Scientist: The target is a putative pre-16S rRNA nuclease from Armatimonadota: MRVLGIDFGTTKIGVALGESDHGIASPRANLIPSGTLAKDAEAIAQIMRNEEASVCVLGLPLMEGQPTKMSKVIEKLAERLAEIGVATALVDESLTSEASDQAMREAGLKASVRRKRLDGEAAVRILERYFDEGD

The starting minibinder is: PPPRWEIVAARYSRNAWQIAARERRTGRELIRMILYPNPTRAEIRRALEGYSRRYGLPFVLPQ

This is the structural model for those sequences.
Amino acid sequence: MRVLGIDFGTTKIGVALGESDHGIASPRANLIPSGTLAKDAEAIAQIMRNEEASVCVLGLPLMEGQPTKMSKVIEKLAERLAEIGVATALVDESLTSEASDQAMREAGLKASVRRKRLDGEAAVRILERYFDEGD
Amino acid sequence: PPPRWEIVAARYSRNAWQIAARERRTGRELIRMILYPNPTRAEIRRALEGYSRRYGLPFVLPQ
Repeated sequence: MRVLGIDFGTTKIGVALGESDHGIASPRANLIPSGTLAKDAEAIAQIMRNEEASVCVLGLPLMEGQPTKMSKVIEKLAERLAEIGVATALVDESLTSEASDQAMREAGLKASVRRKRLDGEAAVRILERYFDEGD
Repeated sequence: PPPRWEIVAARYSRNAWQIAARERRTGRELIRMILYPNPTRAEIRRALEGYSRRYGLPFVLPQ
């Protein structure tokens, strides 16, 4: 199924398109934030329709697995998307997530070893993290 | 002995669910995913199983 990845920011909105069956993601043109979440949600929904994407994956910048001010903004964006019929998954993308994975590994947990920070478009990395099935 | 951590689901808001790793002794939760809006029971279970596999931890179904 086709999945849209969103790296929401105050100066740009990164966009990626992926295919969950193959775990492949590629960048798309950025959006310019409109200044209101309602308009940003409409722009994202239009891309979802154009690309026939089923789910919008938003990167969620958590701090040690806990909400931050920016993650609350992204939650509000998710609420706006839901109001216009777009399903979302909010996925932890932060360095705090990588530190948390390390802490669980040190406690004897079987954690994914794919935790390194890769160069490239953030929206693509968000989708790759969403597609990662427990490596 | 039971694992120190487990994968749990809980309601996050009136129409969203979170998937988190919870430390048994303290109740500390590290959120990994939020599903929105109104995920089905099957969607929640799939996410629990996915993170359980990823971390090698048991998961707990919500009541």

Colleague: All structures and binding outcomes here are computed predictions, not measurements.

Scientist: The first mutant carries Y36R, G56W and L57V. Binder Y36 rests on target A78, E79 and A82 and pairs backbones with T88, while G56 grazes target K110 and L57 contacts target L109. Is the binder weaker or stronger?

Colleague: Weaker, by prediction, with no reliable placement on the target. Losing the aromatic ring against the target helix may matter, but the three mutations can't be separated.

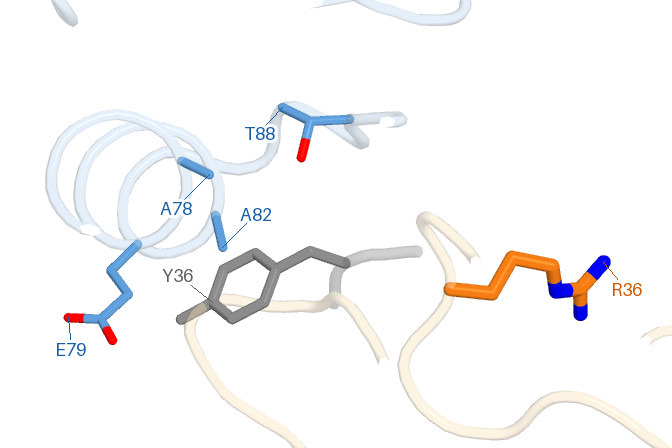
Y36R overlaid on the parent's pose, with the old side chain gray, the new one orange and target A78, E79, A82 and T88 blue. In every panel, a dashed line is a polar contact in that particular model; the description keeps to bonds found in a majority of the models.

Scientist: Binder I31 touches target L62 and pairs backbones with G65. Binder R54 does the same with target S112, near the like-charged R129. Do I31L and R54W disrupt association?

Colleague: Yes, predicted association suffers, and the binding mode becomes uncertain. Any relief of charge repulsion is apparently outweighed, perhaps by tryptophan's bulk or the loss of a strand-favoring isoleucine.

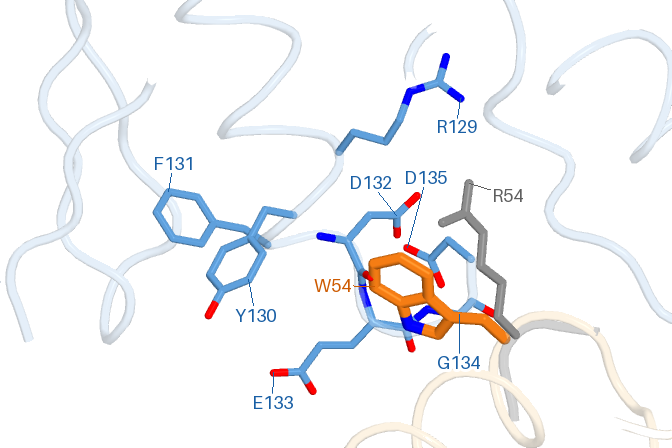
R54W overlaid on the parent's pose, beside target R129 through D135.

Scientist: In the binder's loops, Y12 hydrogen-bonds to target E75 and P37 sits against target A82 and A87. How do Y12F and P37G change binding?

Colleague: They erode predicted binding, leaving no dependable pose. Phenylalanine lacks the hydrogen-bonding hydroxyl and glycine loosens a loop, so either could be responsible.

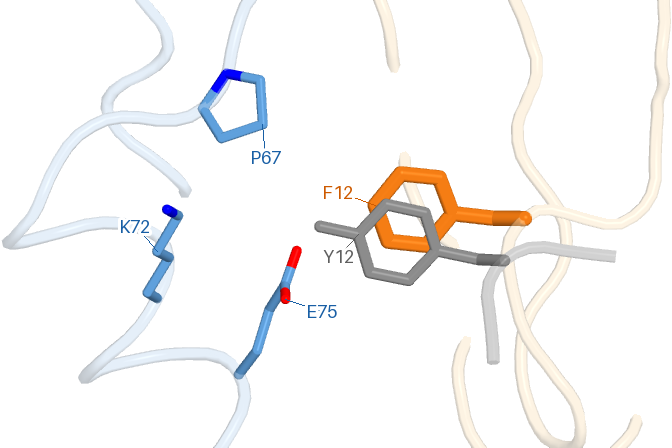
Y12F with target P67, K72 and E75.

Scientist: Now pair Y12F with L30S, where the binder's leucine lies against target G65. Does this mutant hold on more tightly?

Colleague: Seemingly not; its modelled grip loosens and its position is unresolved. Both Y12F mutants fare worse, which casts suspicion on the missing hydroxyl, though neither isolates it.

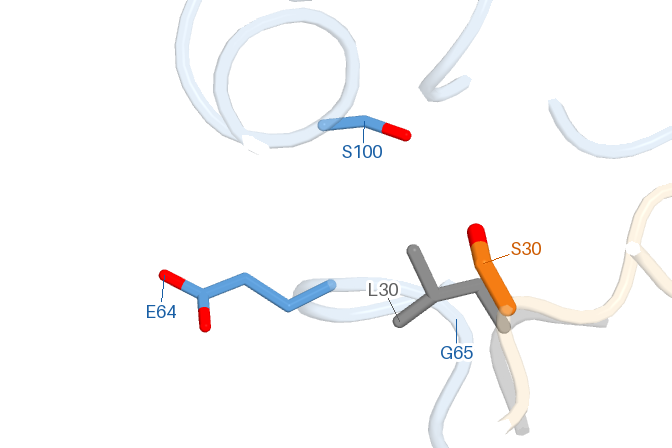
L30S with target E64, G65 and S100.

Scientist: L30E alone replaces that same leucine on the binder's third strand. Weaker or stronger?

Colleague: Stronger in the prediction, so this becomes the parent. The pose shifts, and E30 lies against target E64 and G65 and hydrogen-bonds to S97. Binder R32 also reaches S97, and binder W5 settles on target E98 and A99. These gains seem to outweigh the like charge of nearby E98.

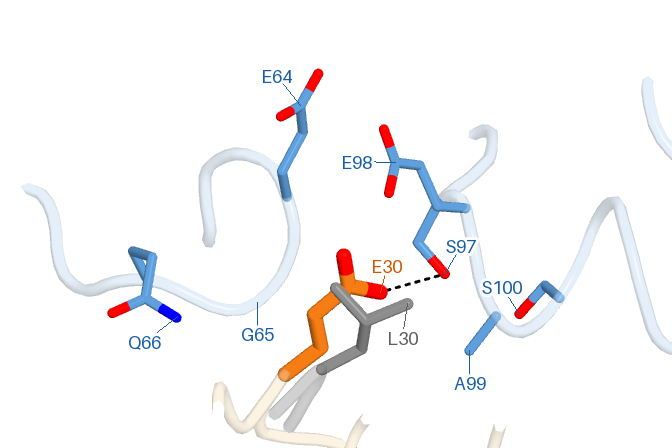
L30E with target E64 through Q66 and S97 through S100.

Scientist: Binder Y36 now lies on target A78, E79 and L90, and binder L57 on target A103. Do Y36V and L57Q disrupt association?

Colleague: Yes, severely, in the prediction, and no convincing complex forms. Valine may be too short to cover the tyrosine's patch, while glutamine gives up a hydrophobic contact.

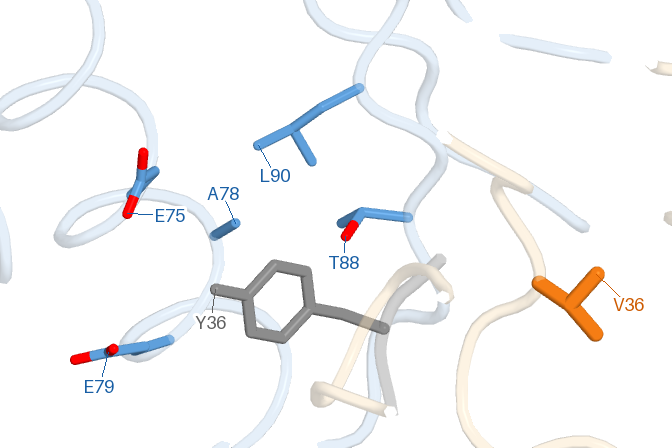
Y36V overlaid on the parent's pose, with target A78, E79, T88 and L90.

Scientist: A10S, N15T and E23D alter the binder's first strand, a loop and its second strand, at positions with no lasting target contact. What happens to binding?

Colleague: Predicted binding gets a boost, and all three join the parent. The new residues make no steady contact either, so the interface doesn't explain the gain.

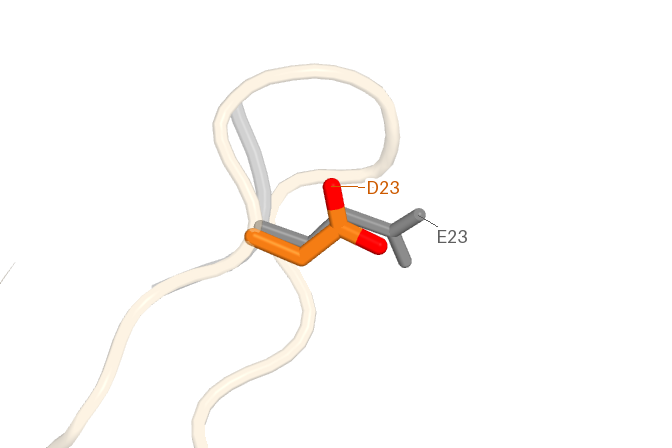
E23D, with no target residue near enough to draw.

Scientist: A47, in the binder's helix, just brushes target E133. Does the A47E mutant hold on more tightly?

Colleague: Seemingly not; its computed grip loosens greatly, with no trustworthy pose. A likely reason is repulsion between the new glutamate and the target's acidic tail around E133.

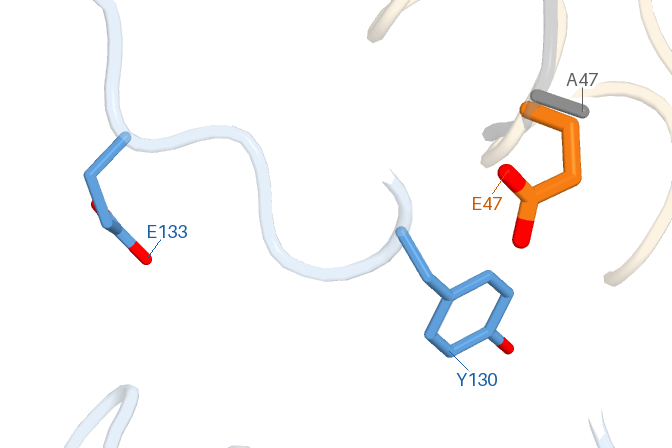
A47E with target Y130 and E133.

Scientist: Binder E30 hydrogen-bonds to target S97 and the backbone of E98 and A99, while Y36 still covers target A78, E79 and L90. Weaker or stronger with E30M and Y36F?

Colleague: Much weaker, as modelled, and the placement is uncertain. Methionine can't reproduce the carboxylate's hydrogen bonds, which is a plausible cause, though the lost tyrosine hydroxyl may contribute.

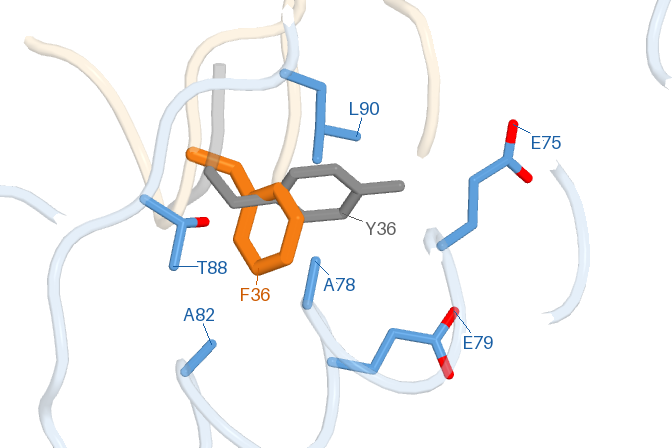
Y36F with target A78, E79, T88 and L90.

Scientist: Binder I34, on the third strand, contacts target L60 and L90 and pairs backbones with L90. Binder A47 skims target E133. Do I34L and A47P disrupt association?

Colleague: No, predicted association is strongly promoted, making this the parent. L34 keeps those contacts and also reaches target E75, while P47 still hardly meets E133. Leucine may fit the hydrophobic patch better, or proline may adjust the binder's helix; neither can take sole credit.

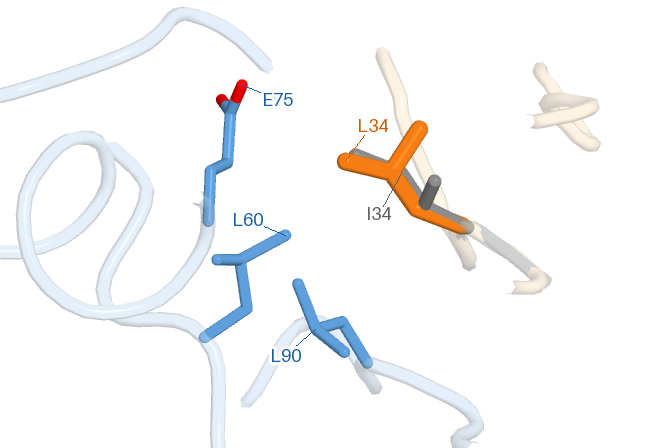
I34L with target L60, E75 and L90.

Scientist: Binder E29 hydrogen-bonds through its backbone to target Q66. Briefly, how does E29V change binding?

Colleague: It leaves predicted binding about as is, and the parent keeps E29. Valine makes the same bond, presumably because a main-chain contact asks little of the side chain.

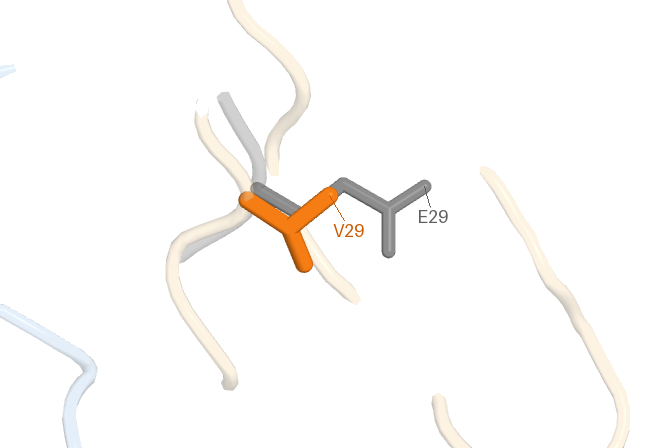
E29V, with no target residue close enough to be shown.

Scientist: Binder R32 pairs backbones and forms a salt bridge with target D92, and hydrogen-bonds to S97. In the binder's helix, R46 touches target G134 and R54 bridges to target D132 and E133. Does a mutant with R32A, R46Q and R54G hold tighter?

Colleague: Seemingly not; its predicted grip is far looser. A32 keeps only the backbone bond, and G54 has no steady contact. Binder Q46 and Y51 gain hydrogen bonds to the backbone of target D135 and E133, respectively, but these probably can't replace salt bridges to so acidic a surface.

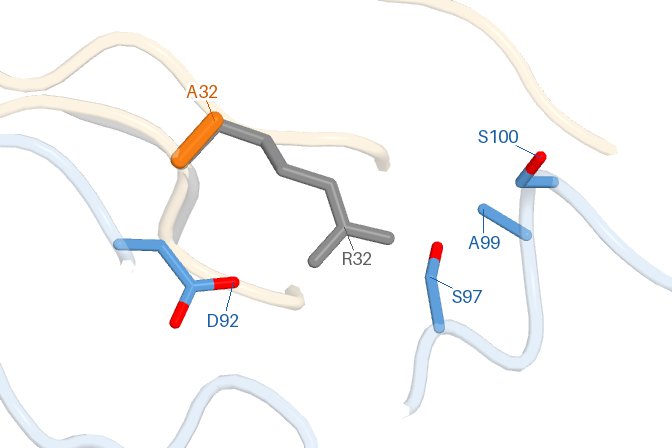
R32A with target D92, S97, A99 and S100.

Scientist: Binder L34 nestles among target L60, E75 and L90. Weaker or stronger with L34F?

Colleague: Far weaker, by prediction. Phenylalanine touches the same residues, but binder Y36 loses target E79 and binder P37 loses target A87. The larger ring seems to lift the neighboring stretch away, suggesting a size limit here.

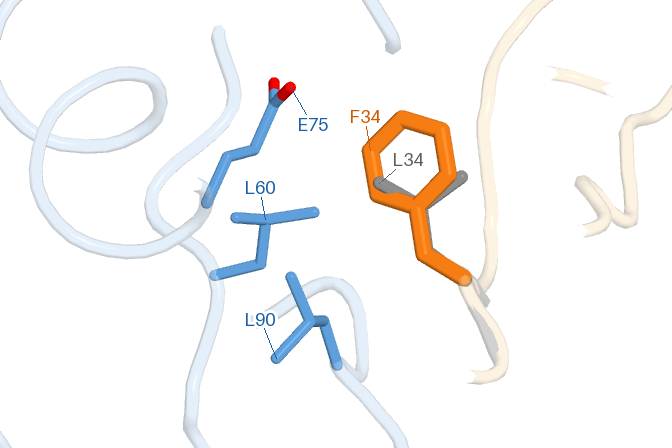
L34F with target L60, E75 and L90.

Scientist: Binder P3 and L57 have no persistent target contact in this parent, and P47 only grazes target E133. Do P3K, P47N and L57Q disrupt association?

Colleague: Yes, modelled association is badly disrupted. The replacements touch no more than before, yet binder R32 loses its hydrogen bond to target S97. The effect may be indirect; local contacts don't explain it.

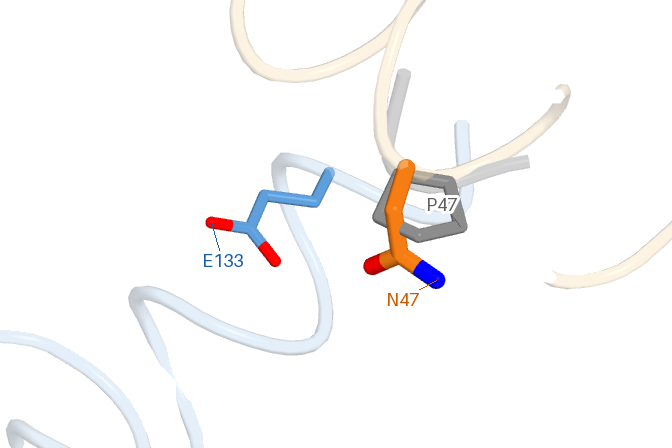
P47N with target E133.

Scientist: R32Y replaces the binder arginine that holds target D92 and S97, and L57E changes a loop residue without a steady partner. How does binding respond?

Colleague: It erodes sharply in the prediction. The pose shifts and binder M33 meets target V91, but Y32 retains only the backbone bond to D92. Losing the salt bridge probably hurts, and extra negative charge may suit this acidic target poorly.

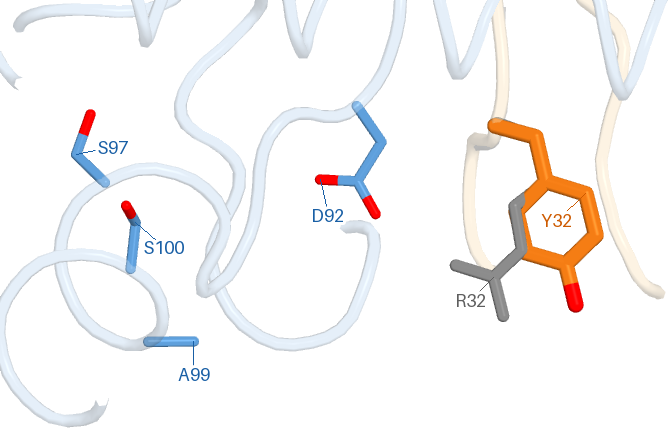
R32Y with target D92, S97, A99 and S100.

Scientist: Binder E30 bonds to the backbone of target E98 and A99, Y36 covers target A78, E79 and L90, and Y51 leans on target E133. Do E30N, Y36H and Y51R give a tighter hold?

Colleague: Seemingly not; the expected grip is much looser, with no well-defined pose. Asparagine may fall short of that backbone and histidine offers less packing surface, but each mutation's share is unknown.

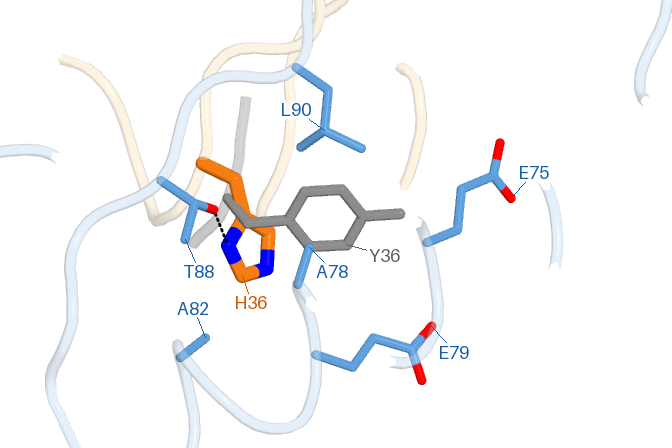
Y36H with target A78, E79, T88 and L90.

Scientist: W5, on the binder's first strand, spans target E98, A99 and Q102, and binder P47 is marginally in touch with target E133. Weaker or stronger with W5F and P47L?

Colleague: Weaker, as computed. F5 reaches only A99, and L47 remains peripheral. Binder Y36 gains a backbone hydrogen bond to target T88, but R32 loses target S97. The smaller ring's reduced coverage is a plausible cause, as is removing the proline.

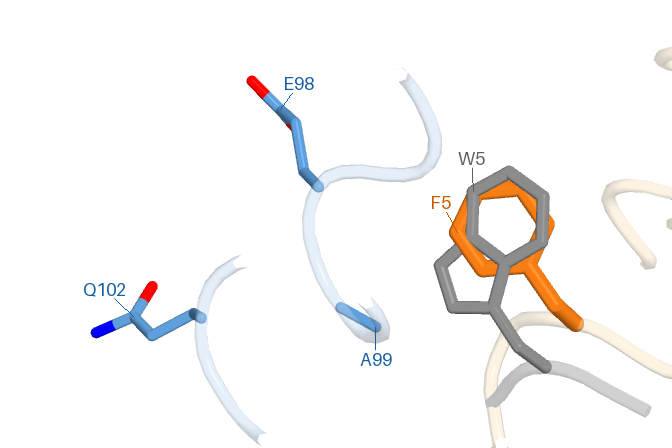
W5F with target E98, A99 and Q102.

Scientist: Binder P3 has no stable contact, E30 bonds to the backbone of target E98 and A99, and R32 engages target D92 and S97. Do P3Y, E30R and R32T disrupt association?

Colleague: Yes, predicted association falls steeply. Y3 finds no partner, and R30 trades the E98 and A99 bonds for a salt bridge and hydrogen bond with target E64. T32 keeps its backbone pairing and touches target L95, but loses the arginine's polar contacts. A new salt bridge apparently can't make up for that network.

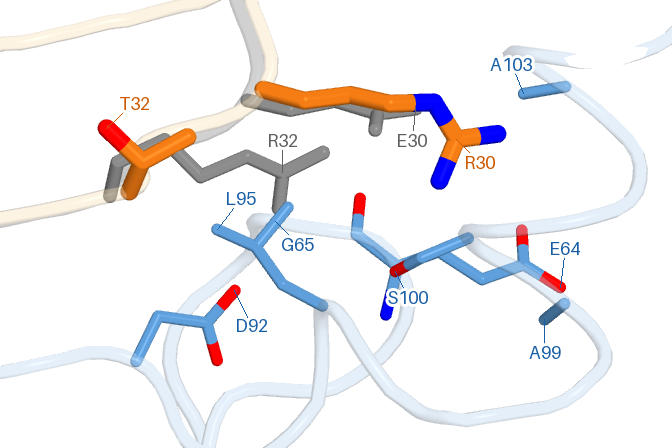
E30R and R32T with target E64, G65, D92, L95 and A99.

Scientist: Binder P1 lacks a steady contact, Y12 hydrogen-bonds to target E75, and I31 touches target L62 while pairing backbones with G65. How do P1Q, Y12R and I31P change binding?

Colleague: They erode predicted binding heavily, and no credible pose remains. Proline has no amide hydrogen and distorts strands, so I31P is the natural suspect, though Y12R may also cost something.

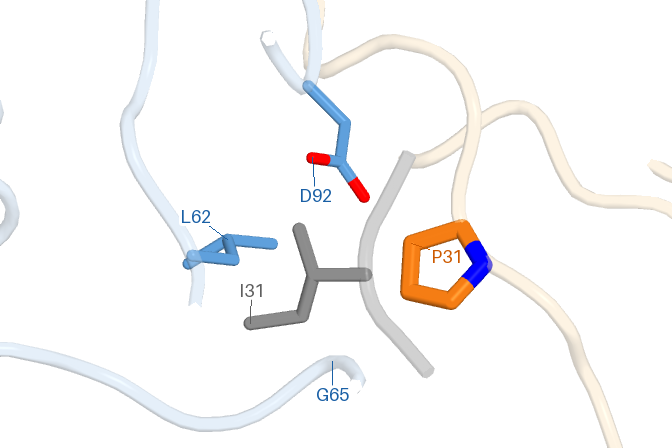
I31P with target L62, G65 and D92.

Scientist: Which design comes out best overall?

Colleague: The parent carrying A10S, N15T, E23D, L30E, I34L and A47P. It is predicted to bind far better than the start, with a confidently modelled interface: PPPRWEIVASRYSRTAWQIAARDRRTGREEIRMLLYPNPTRAEIRRPLEGYSRRYGLPFVLPQ

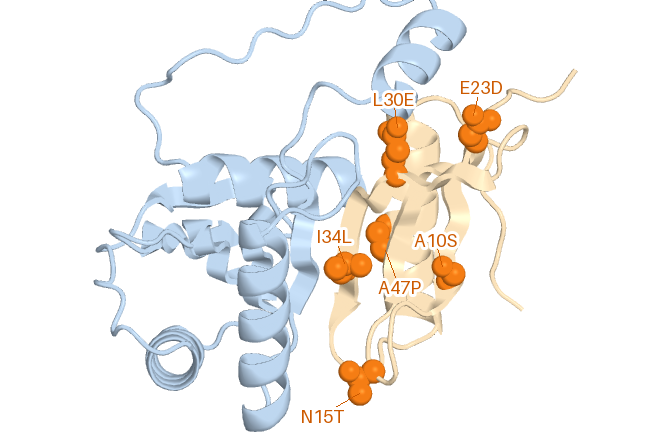
The final complex, with the target pale blue, the binder pale orange and side chains that differ from the start as orange spheres.

Scientist: So what does this target want from a binder?

Colleague: The predictions favor a binder strand whose positions 31, 32, 34 and 36 pair backbones with target G65, D92, L90 and T88. Along it, they prefer glutamate at 30 for the target backbone at E98 and A99, arginine at 32 for target D92 and S97, a leucine-sized hydrophobe at 34 for target L60 and L90, and tyrosine at 36 against target A78 and E79.

Around that strand, they favor a broad ring at binder position 5, tyrosine at 12 for target E75, and arginine at 54 facing target D132 and E133. Proline at 47 belongs to the best design, though its role is unclear. Many of these preferences rest on combined mutations; the cleanest evidence is for glutamate at 30, and against phenylalanine at 34 and glutamate at 47.

Binder position 29 tolerates valine. Otherwise, the predictions argue against overfilling position 34, placing acid beside the target's acidic tail, stripping away the salt-bridging arginines or putting proline into the pairing strand.